Minibinder variants against a bacterial DUF5680 domain-containing protein

The target was a bacterial DUF5680 domain-containing protein, with the sequence: MTSYSPAELLAFILAAKRATYVGSGQKLLSYRLGSHDLQYFEGDWAYHDSYLGESDFIGEEAVYFRGQVVWAMNYFGRILRPERITSAQAGQMIKVSLTKMYAEGRFLGGFEHTEGGLTYVDTSEGDEAYFTGREWILREGEKVYELVYHGGLVK

The starting minibinder was: QTYREAQKEQQREGIARIKRILKEAEREGKNPETIRELRKLLRKIEKEGDLQKYVFEANKLIHKILNN

The predicted pose of the binder on its target:
């Protein structure tokens, strides 16, 4: 059925997220009208992140092994207080925080980082096979951004 | 602007981007095999007038060019 281990899948998910979502990722050609699409390719693996929106956005990440989809997740993020944080500021804080979590070899299991008056928090349940989670940013104790996500193995 | 007009505009922008990527990569002298493949694909896209059909293949080649 498959010729890869769960550890290989997790390693690829992290590599792809580092290269696209939190890295210098280059937007590629859009798959849908108005979408923003990022892809990452390594050997038999492919990763595709596609989302709609800007400050408030909804999207999906999918992983393929030898052309067969094997893993995916959905996410929906929102700027809650646009007068207190811009999309650029939120994006930068998320990028910094997720870079640190991914360096620990995981994208689940909770994380917290404070920098420049902002606090990033991520919480989750489950593992790469089946998970739910959410992340948010606090400024002076007030939630100014939030995102919910879920995903896992697909077959 | 209608949905179809927006689709055509996005397609034109996508094709223009492929052309710019090829011009830049050719000038830098990198990935001659990948450049040849993308150029061949671009001809097919323009002949059929359908970028969407080939987006996955195009993005794979673009990724190789931009990350090299």

Every structure and every effect on binding described here came from computation rather than experiment.

The first variant, Thr2Ser/Ala25Gly, was predicted to bind about as well as the starting design, which remained the incumbent. Binder position 2 lay in a loop and position 25 in helix 1. Neither made steady contact with the target before or after, which probably explains the lack of effect.

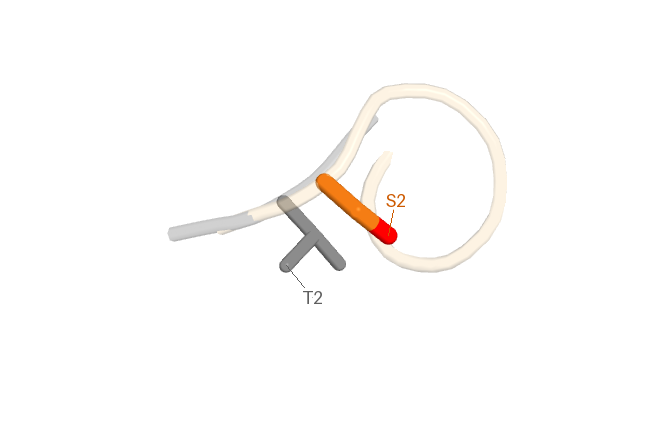
Thr2Ser, with the old side chain in gray and the new in orange; target residues, blue in other close-ups, are too distant to appear. Only one of the repeated predictions is pictured each time, with dashes for its possible hydrogen bonds; the discussion ignores those that don't recur across predictions.

With Tyr3Val/Val55Ala, predicted binding was weaker. In the incumbent, Tyr3 of helix 1 rested against target Leu33, and Val55 of helix 3 against target Leu29 and Tyr31. Shrinking both may have removed useful nonpolar surface, but the variant could not be placed reliably on the target, so its contacts were unknown.

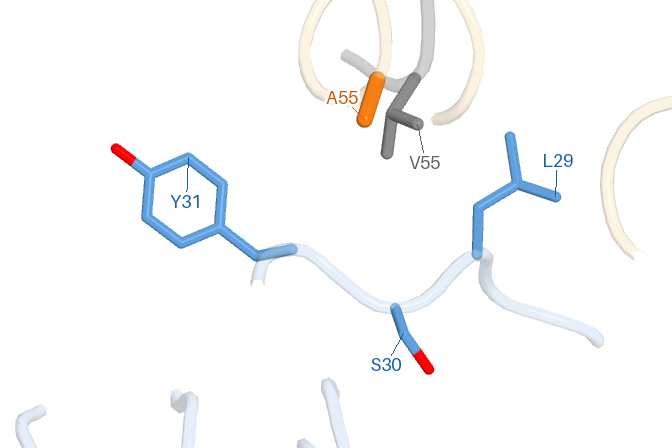
Val55Ala beside target Leu29, Ser30 and Tyr31.

Gln52Arg/Leu66Phe, both in helix 3, lowered the predicted affinity. Binder Gln52 had hydrogen-bonded to the backbone of target Tyr31, while binder Leu66 had leaned on target Gln26. The larger side chains may have fitted poorly, although the modelled complex was too uncertain to show where either went.

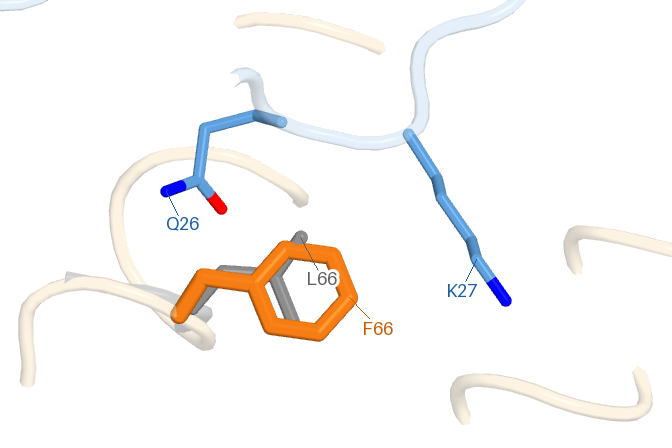
Leu66Phe with target Gln26 and Lys27.

The Gln7Tyr/Phe56Asp variant was predicted to bind better and became the incumbent. In helix 1, Gln7 had only grazed target Leu33, whereas the tyrosine packed against it, a natural pairing of an aromatic ring with a leucine. In helix 3, Phe56 had lain against target Tyr31 and Phe41 and bonded to Tyr31 through its own backbone; the aspartate hydrogen-bonded to Tyr31 without that packing. Binder Asn59 also let go of target Gln39, and binder Lys60 of target Phe41. The gains evidently outweighed these losses, but neither replacement could be credited alone.

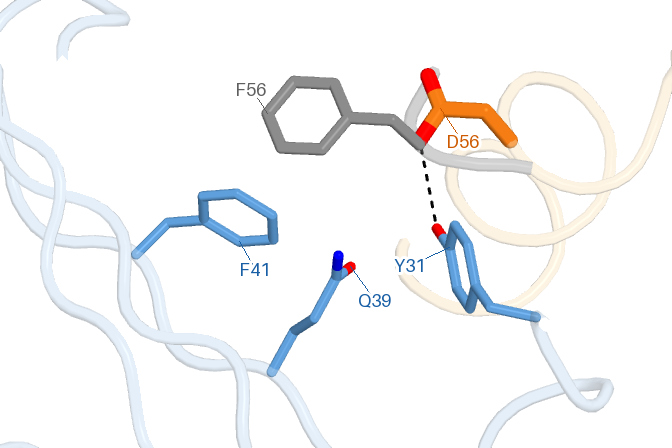
Phe56Asp among target Tyr31, Gln39 and Phe41.

Predicted affinity was essentially unchanged by Gln10Ser/Arg17Lys, and this helix 1 pair was not kept. Binder Gln10 had hydrogen-bonded to the backbone of target Arg32 and Gly34 and packed against target Leu33. The shorter serine merely brushed that leucine, and binder Ala6 lost its contact with it. Lysine, like the arginine before it, bonded to the backbone of target Lys27 and lay along target Leu29. The Gln10 hydrogen bonds thus seemed dispensable, at least in this combination.

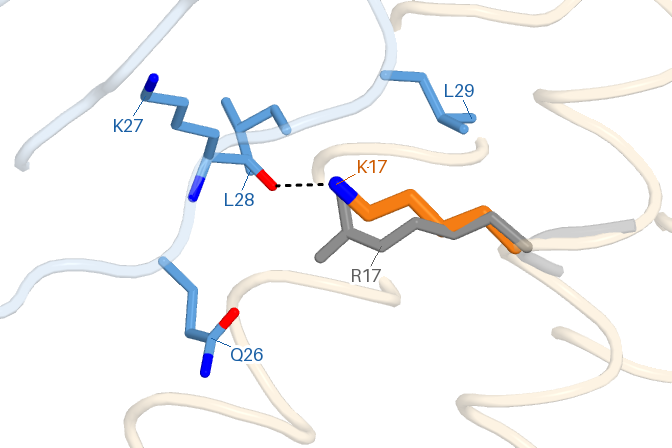
Arg17Lys alongside target Gln26, Lys27, Leu28 and Leu29.

Asp56Glu/Lys60Arg gave stronger predicted binding, and both helix 3 replacements were carried forward. Glutamate preserved the hydrogen bond to target Tyr31 and added packing against that residue, plausibly through its extra methylene group. Neither lysine nor arginine at binder position 60 touched the target steadily. The visible gain was therefore at position 56, though an indirect contribution from the arginine could not be excluded.

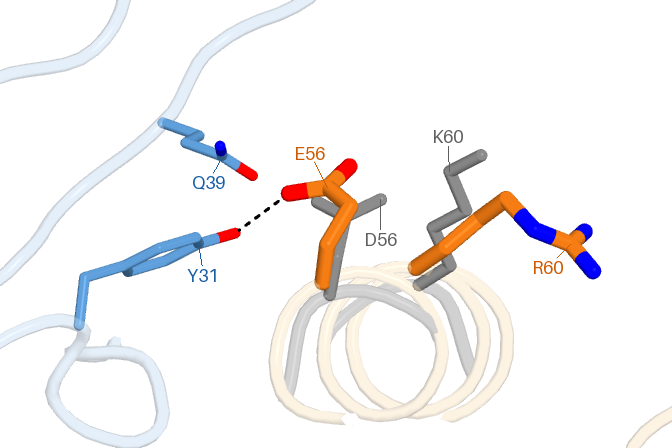
Asp56Glu and Lys60Arg with target Tyr31 and Gln39.

Tyr7Ala/Gln10His was predicted to bind far more weakly than the new incumbent. Alanine scarcely reached target Leu33, and binder Ala6 lost its hold there too. Histidine still met Leu33 but made none of the glutamine's bonds to the target backbone. New hydrogen bonds from binder Arg17 and His63 to the backbone of target Leu28 and Gln39, respectively, did not compensate. Since serine had been tolerated at position 10, the missing tyrosine ring was a reasonable suspect, though a poorly fitting histidine was also possible.

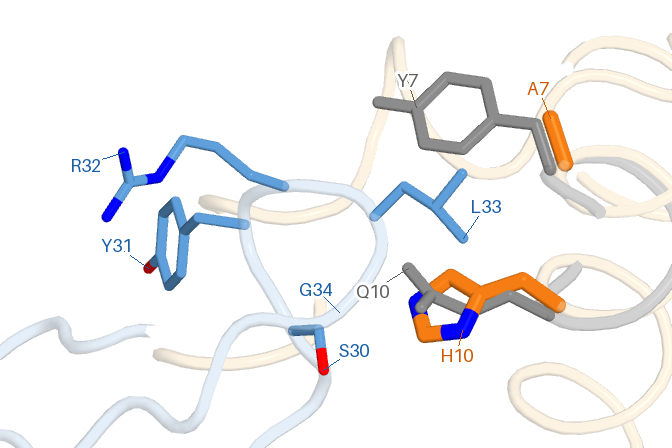
Tyr7Ala and Gln10His beside the target stretch from Ser30 to Gly34.

For Ile18Tyr/Gln52Tyr, predicted affinity was much lower. Ile18 in helix 1 had touched target Leu29; its replacement reached Leu28 as well and bonded to the Leu29 backbone. At binder position 52, packing against target Tyr31 replaced a hydrogen bond to its backbone. Although some contacts appeared elsewhere, binder Glu56 lost its bond to Tyr31, and binder Asn59 and Arg17 lost their packing against target Tyr31 and Leu29, respectively. The added bulk may have disturbed an already close fit.

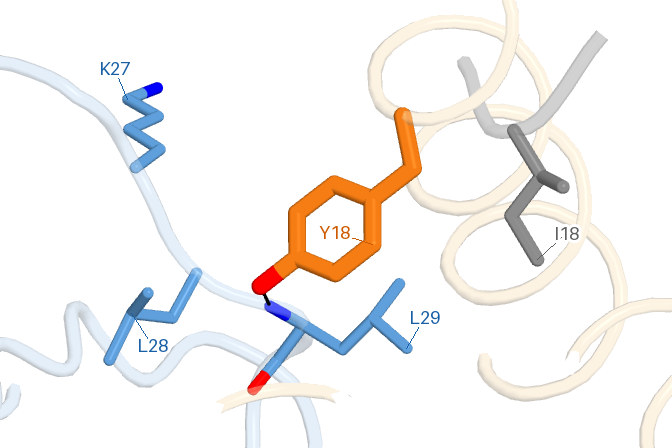
Ile18Tyr next to target Lys27, Leu28 and Leu29.

Tyr3Leu/Glu56Pro left predicted binding about where it was, and the incumbent stood. The leucine made only glancing contact with target Leu33, while the proline packed against target Tyr31 without the glutamate's hydrogen bond. Proline often strains a helix, so its tolerance here was notable. Unless the replacements offset each other, neither that bond nor the ring of binder Tyr3 appeared essential.

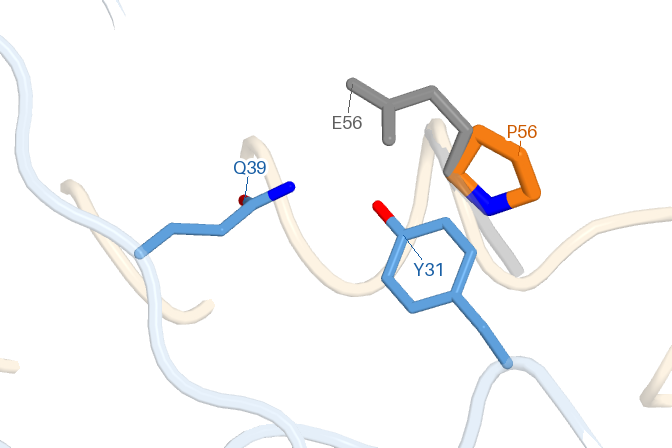
Glu56Pro with target Tyr31 and Gln39.

With the single replacement His63Tyr, the binder was predicted to bind far more tightly, and this variant became the incumbent. The histidine, in helix 3, had packed against target Phe41 alone. Tyrosine covered both Tyr40 and Phe41 on that target strand and hydrogen-bonded to the Phe41 backbone. Here the gain belonged to one replacement, most likely because the longer side chain combined a broad ring with a hydroxyl able to reach the main chain.

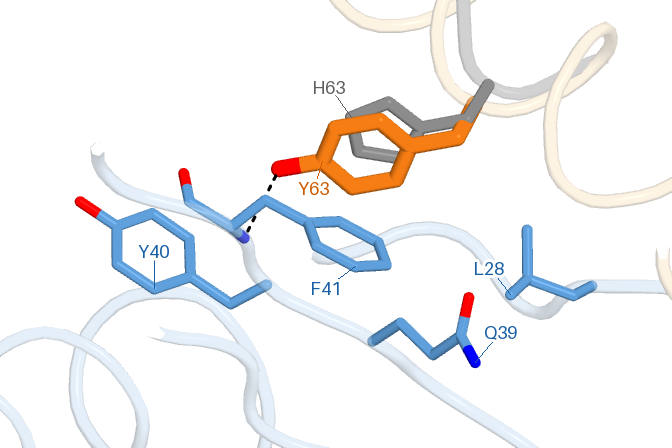
His63Tyr with target Leu28, Gln39, Tyr40 and Phe41.

Ile18Val/Leu51Phe was predicted to bind much worse. Valine kept the contact with target Leu29, and phenylalanine in helix 3 pressed against that same residue, which binder Leu51 had hardly reached. Binder Arg17 and Ile62 gained contacts with target Leu28, but binder Val55 lost its packing against Leu29. Redistributing volume around this target leucine may have spoiled the way it was seated between the helices.

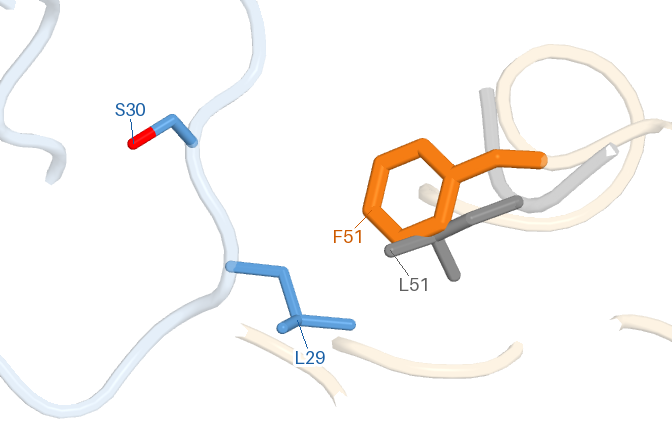
Leu51Phe near target Leu29 and Ser30.

Predicted binding was far weaker for Gln10Met/Gly14Tyr, both in helix 1. A methionine side chain could not reproduce the glutamine's hydrogen bonds, and tyrosine put a large ring where binder Gly14 had just skimmed target Leu29. Crowding was a plausible cause, but no dependable bound arrangement emerged to confirm it.

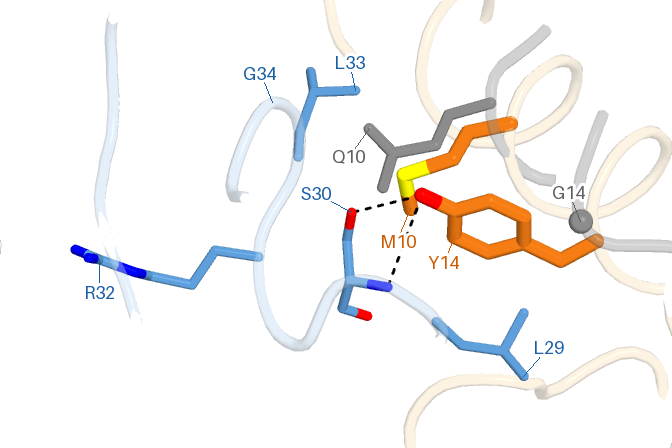
Gln10Met and Gly14Tyr with target Leu29, Ser30, Arg32, Leu33 and Gly34.

Tyr63Val, on its own, was predicted to bind worse. The short, branched valine lost the packing against target Tyr40 and Phe41 along with the backbone hydrogen bond, and made only faint contact with target Gln26 and Leu28. This supported the view that binder position 63 needed enough reach to engage the strand.

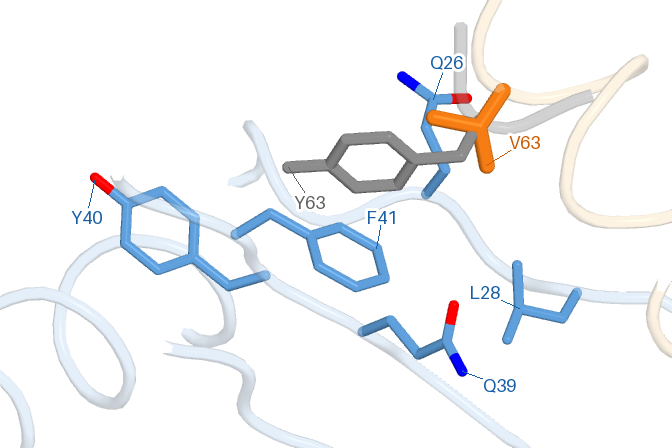
Tyr63Val with target Gln26, Leu28, Gln39, Tyr40 and Phe41.

The Gln10Tyr/Asn59Leu variant had a much lower predicted affinity. The new tyrosine was well supplied with contacts, bonding to the backbone of target Ser30 and Tyr31 and packing against Ser30, Arg32 and Leu33. In helix 3, leucine retained the asparagine's packing against target Leu28, Leu29 and Tyr31 and added Gln39, but lost its hydrogen bond to the Leu29 backbone. Binder Tyr63 also lost its bond to target Phe41. Those polar links may have mattered more than the added surface.

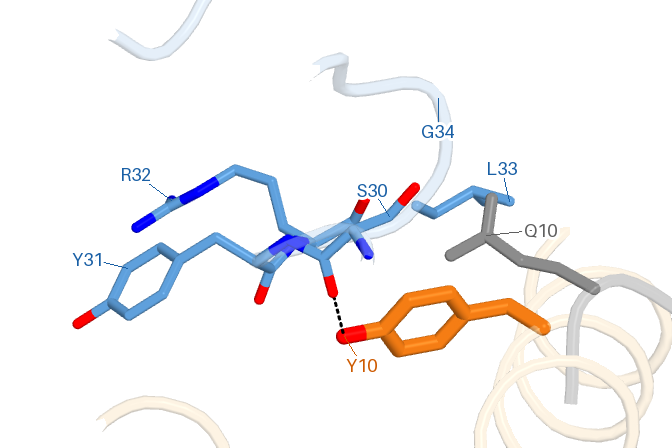
Gln10Tyr along target Ser30, Tyr31, Arg32, Leu33 and Gly34.

Ile35Val/Lys47Arg made no appreciable difference to predicted binding and was not adopted. Both were conservative replacements in binder helix 2, at positions with no lasting target contact in either form.

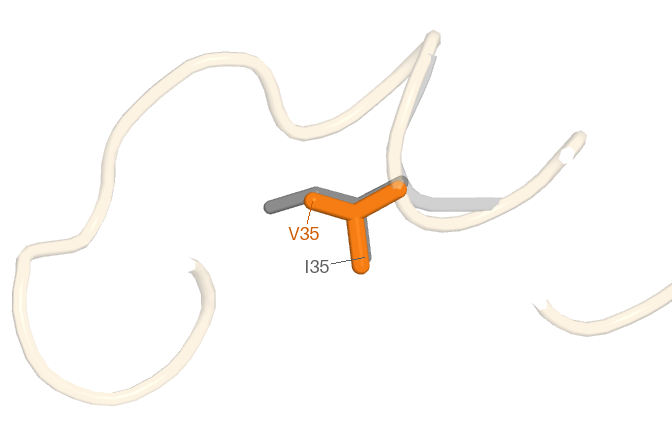
Ile35Val, with no target residue near enough to be drawn.

Ala58Pro/Ile62Trp, in helix 3, was predicted to bind much more weakly. Binder Ala58 had lightly touched target Leu29, and binder Ile62 had packed against it. Proline made no stable target contact and tryptophan only grazed target Lys27, while binder Tyr7 picked up a contact with target Arg32. Reduced cover for Leu29, distortion of the helix by proline, or both could have accounted for the drop.

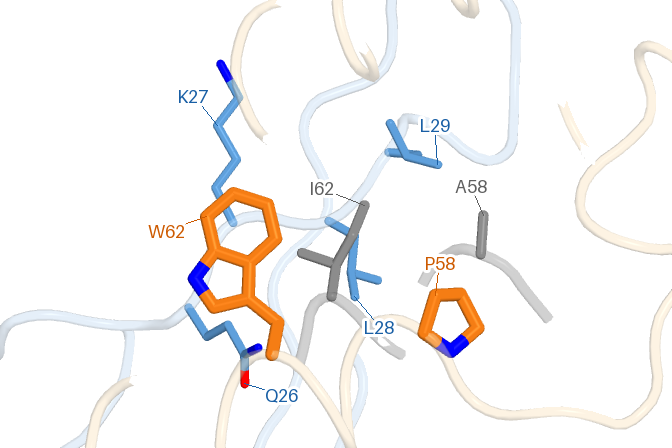
Ala58Pro and Ile62Trp with target Gln26, Lys27, Leu28 and Leu29.

The best design overall carried Gln7Tyr/Phe56Glu/Lys60Arg/His63Tyr. It was predicted to bind far better than the starting design, and its interface was modelled with confidence.

Its sequence was: QTYREAYKEQQREGIARIKRILKEAEREGKNPETIRELRKLLRKIEKEGDLQKYVEEANRLIYKILNN

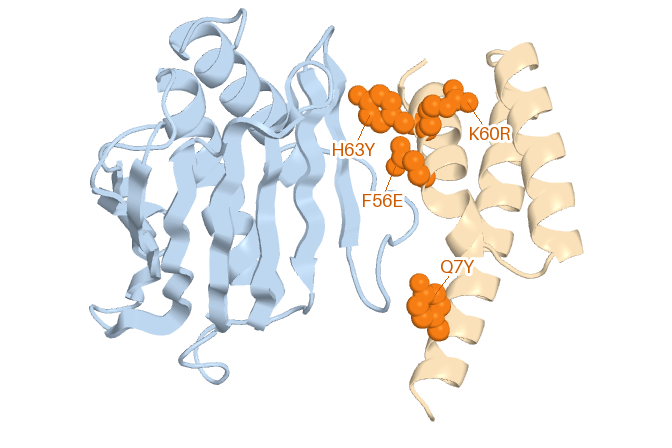
The whole final complex, with the target in pale blue, the binder in pale orange and the side chains that differ from the start as orange spheres.

Taken together, the predictions favored a binder that held the target loop from Gln26 to Gly34 with helices 1 and 3 and also reached the nearby strand. The clearest preference was for tyrosine at binder position 63, against target Tyr40 and Phe41 and bonded to the Phe41 backbone. Histidine and valine each gave weaker predicted binding in direct comparisons; every other preference rested on paired replacements.

Around target Leu29, the favored arrangement used the binder's medium-sized aliphatic side chains, Ile18, Val55 and Ile62, with its Leu66 resting on target Gln26. Binder Asn59 supplied an amide for the Leu29 backbone, and a long basic residue at position 17, arginine or lysine, reached the backbone of target Lys27. Target Leu33 was covered by binder Tyr3, Ala6, Tyr7 and Gln10, with a ring apparently more useful at position 7 than at position 3. Glutamate at binder position 56 suited target Tyr31, although proline was tolerated, and binder Arg60 had no demonstrated role.

The predictions disfavored variants that put aromatic bulk near target Leu29 at binder positions 14, 18, 51 or 62, shrank Tyr7 or Val55 to alanine, made position 59 nonpolar or placed proline at 58. Variants with larger residues at binder positions 52 or 66, or with histidine, methionine or tyrosine at 10, also lost predicted affinity. Extra contacts alone were a poor guide: the models favored extending the interface while preserving the fit around target Leu29.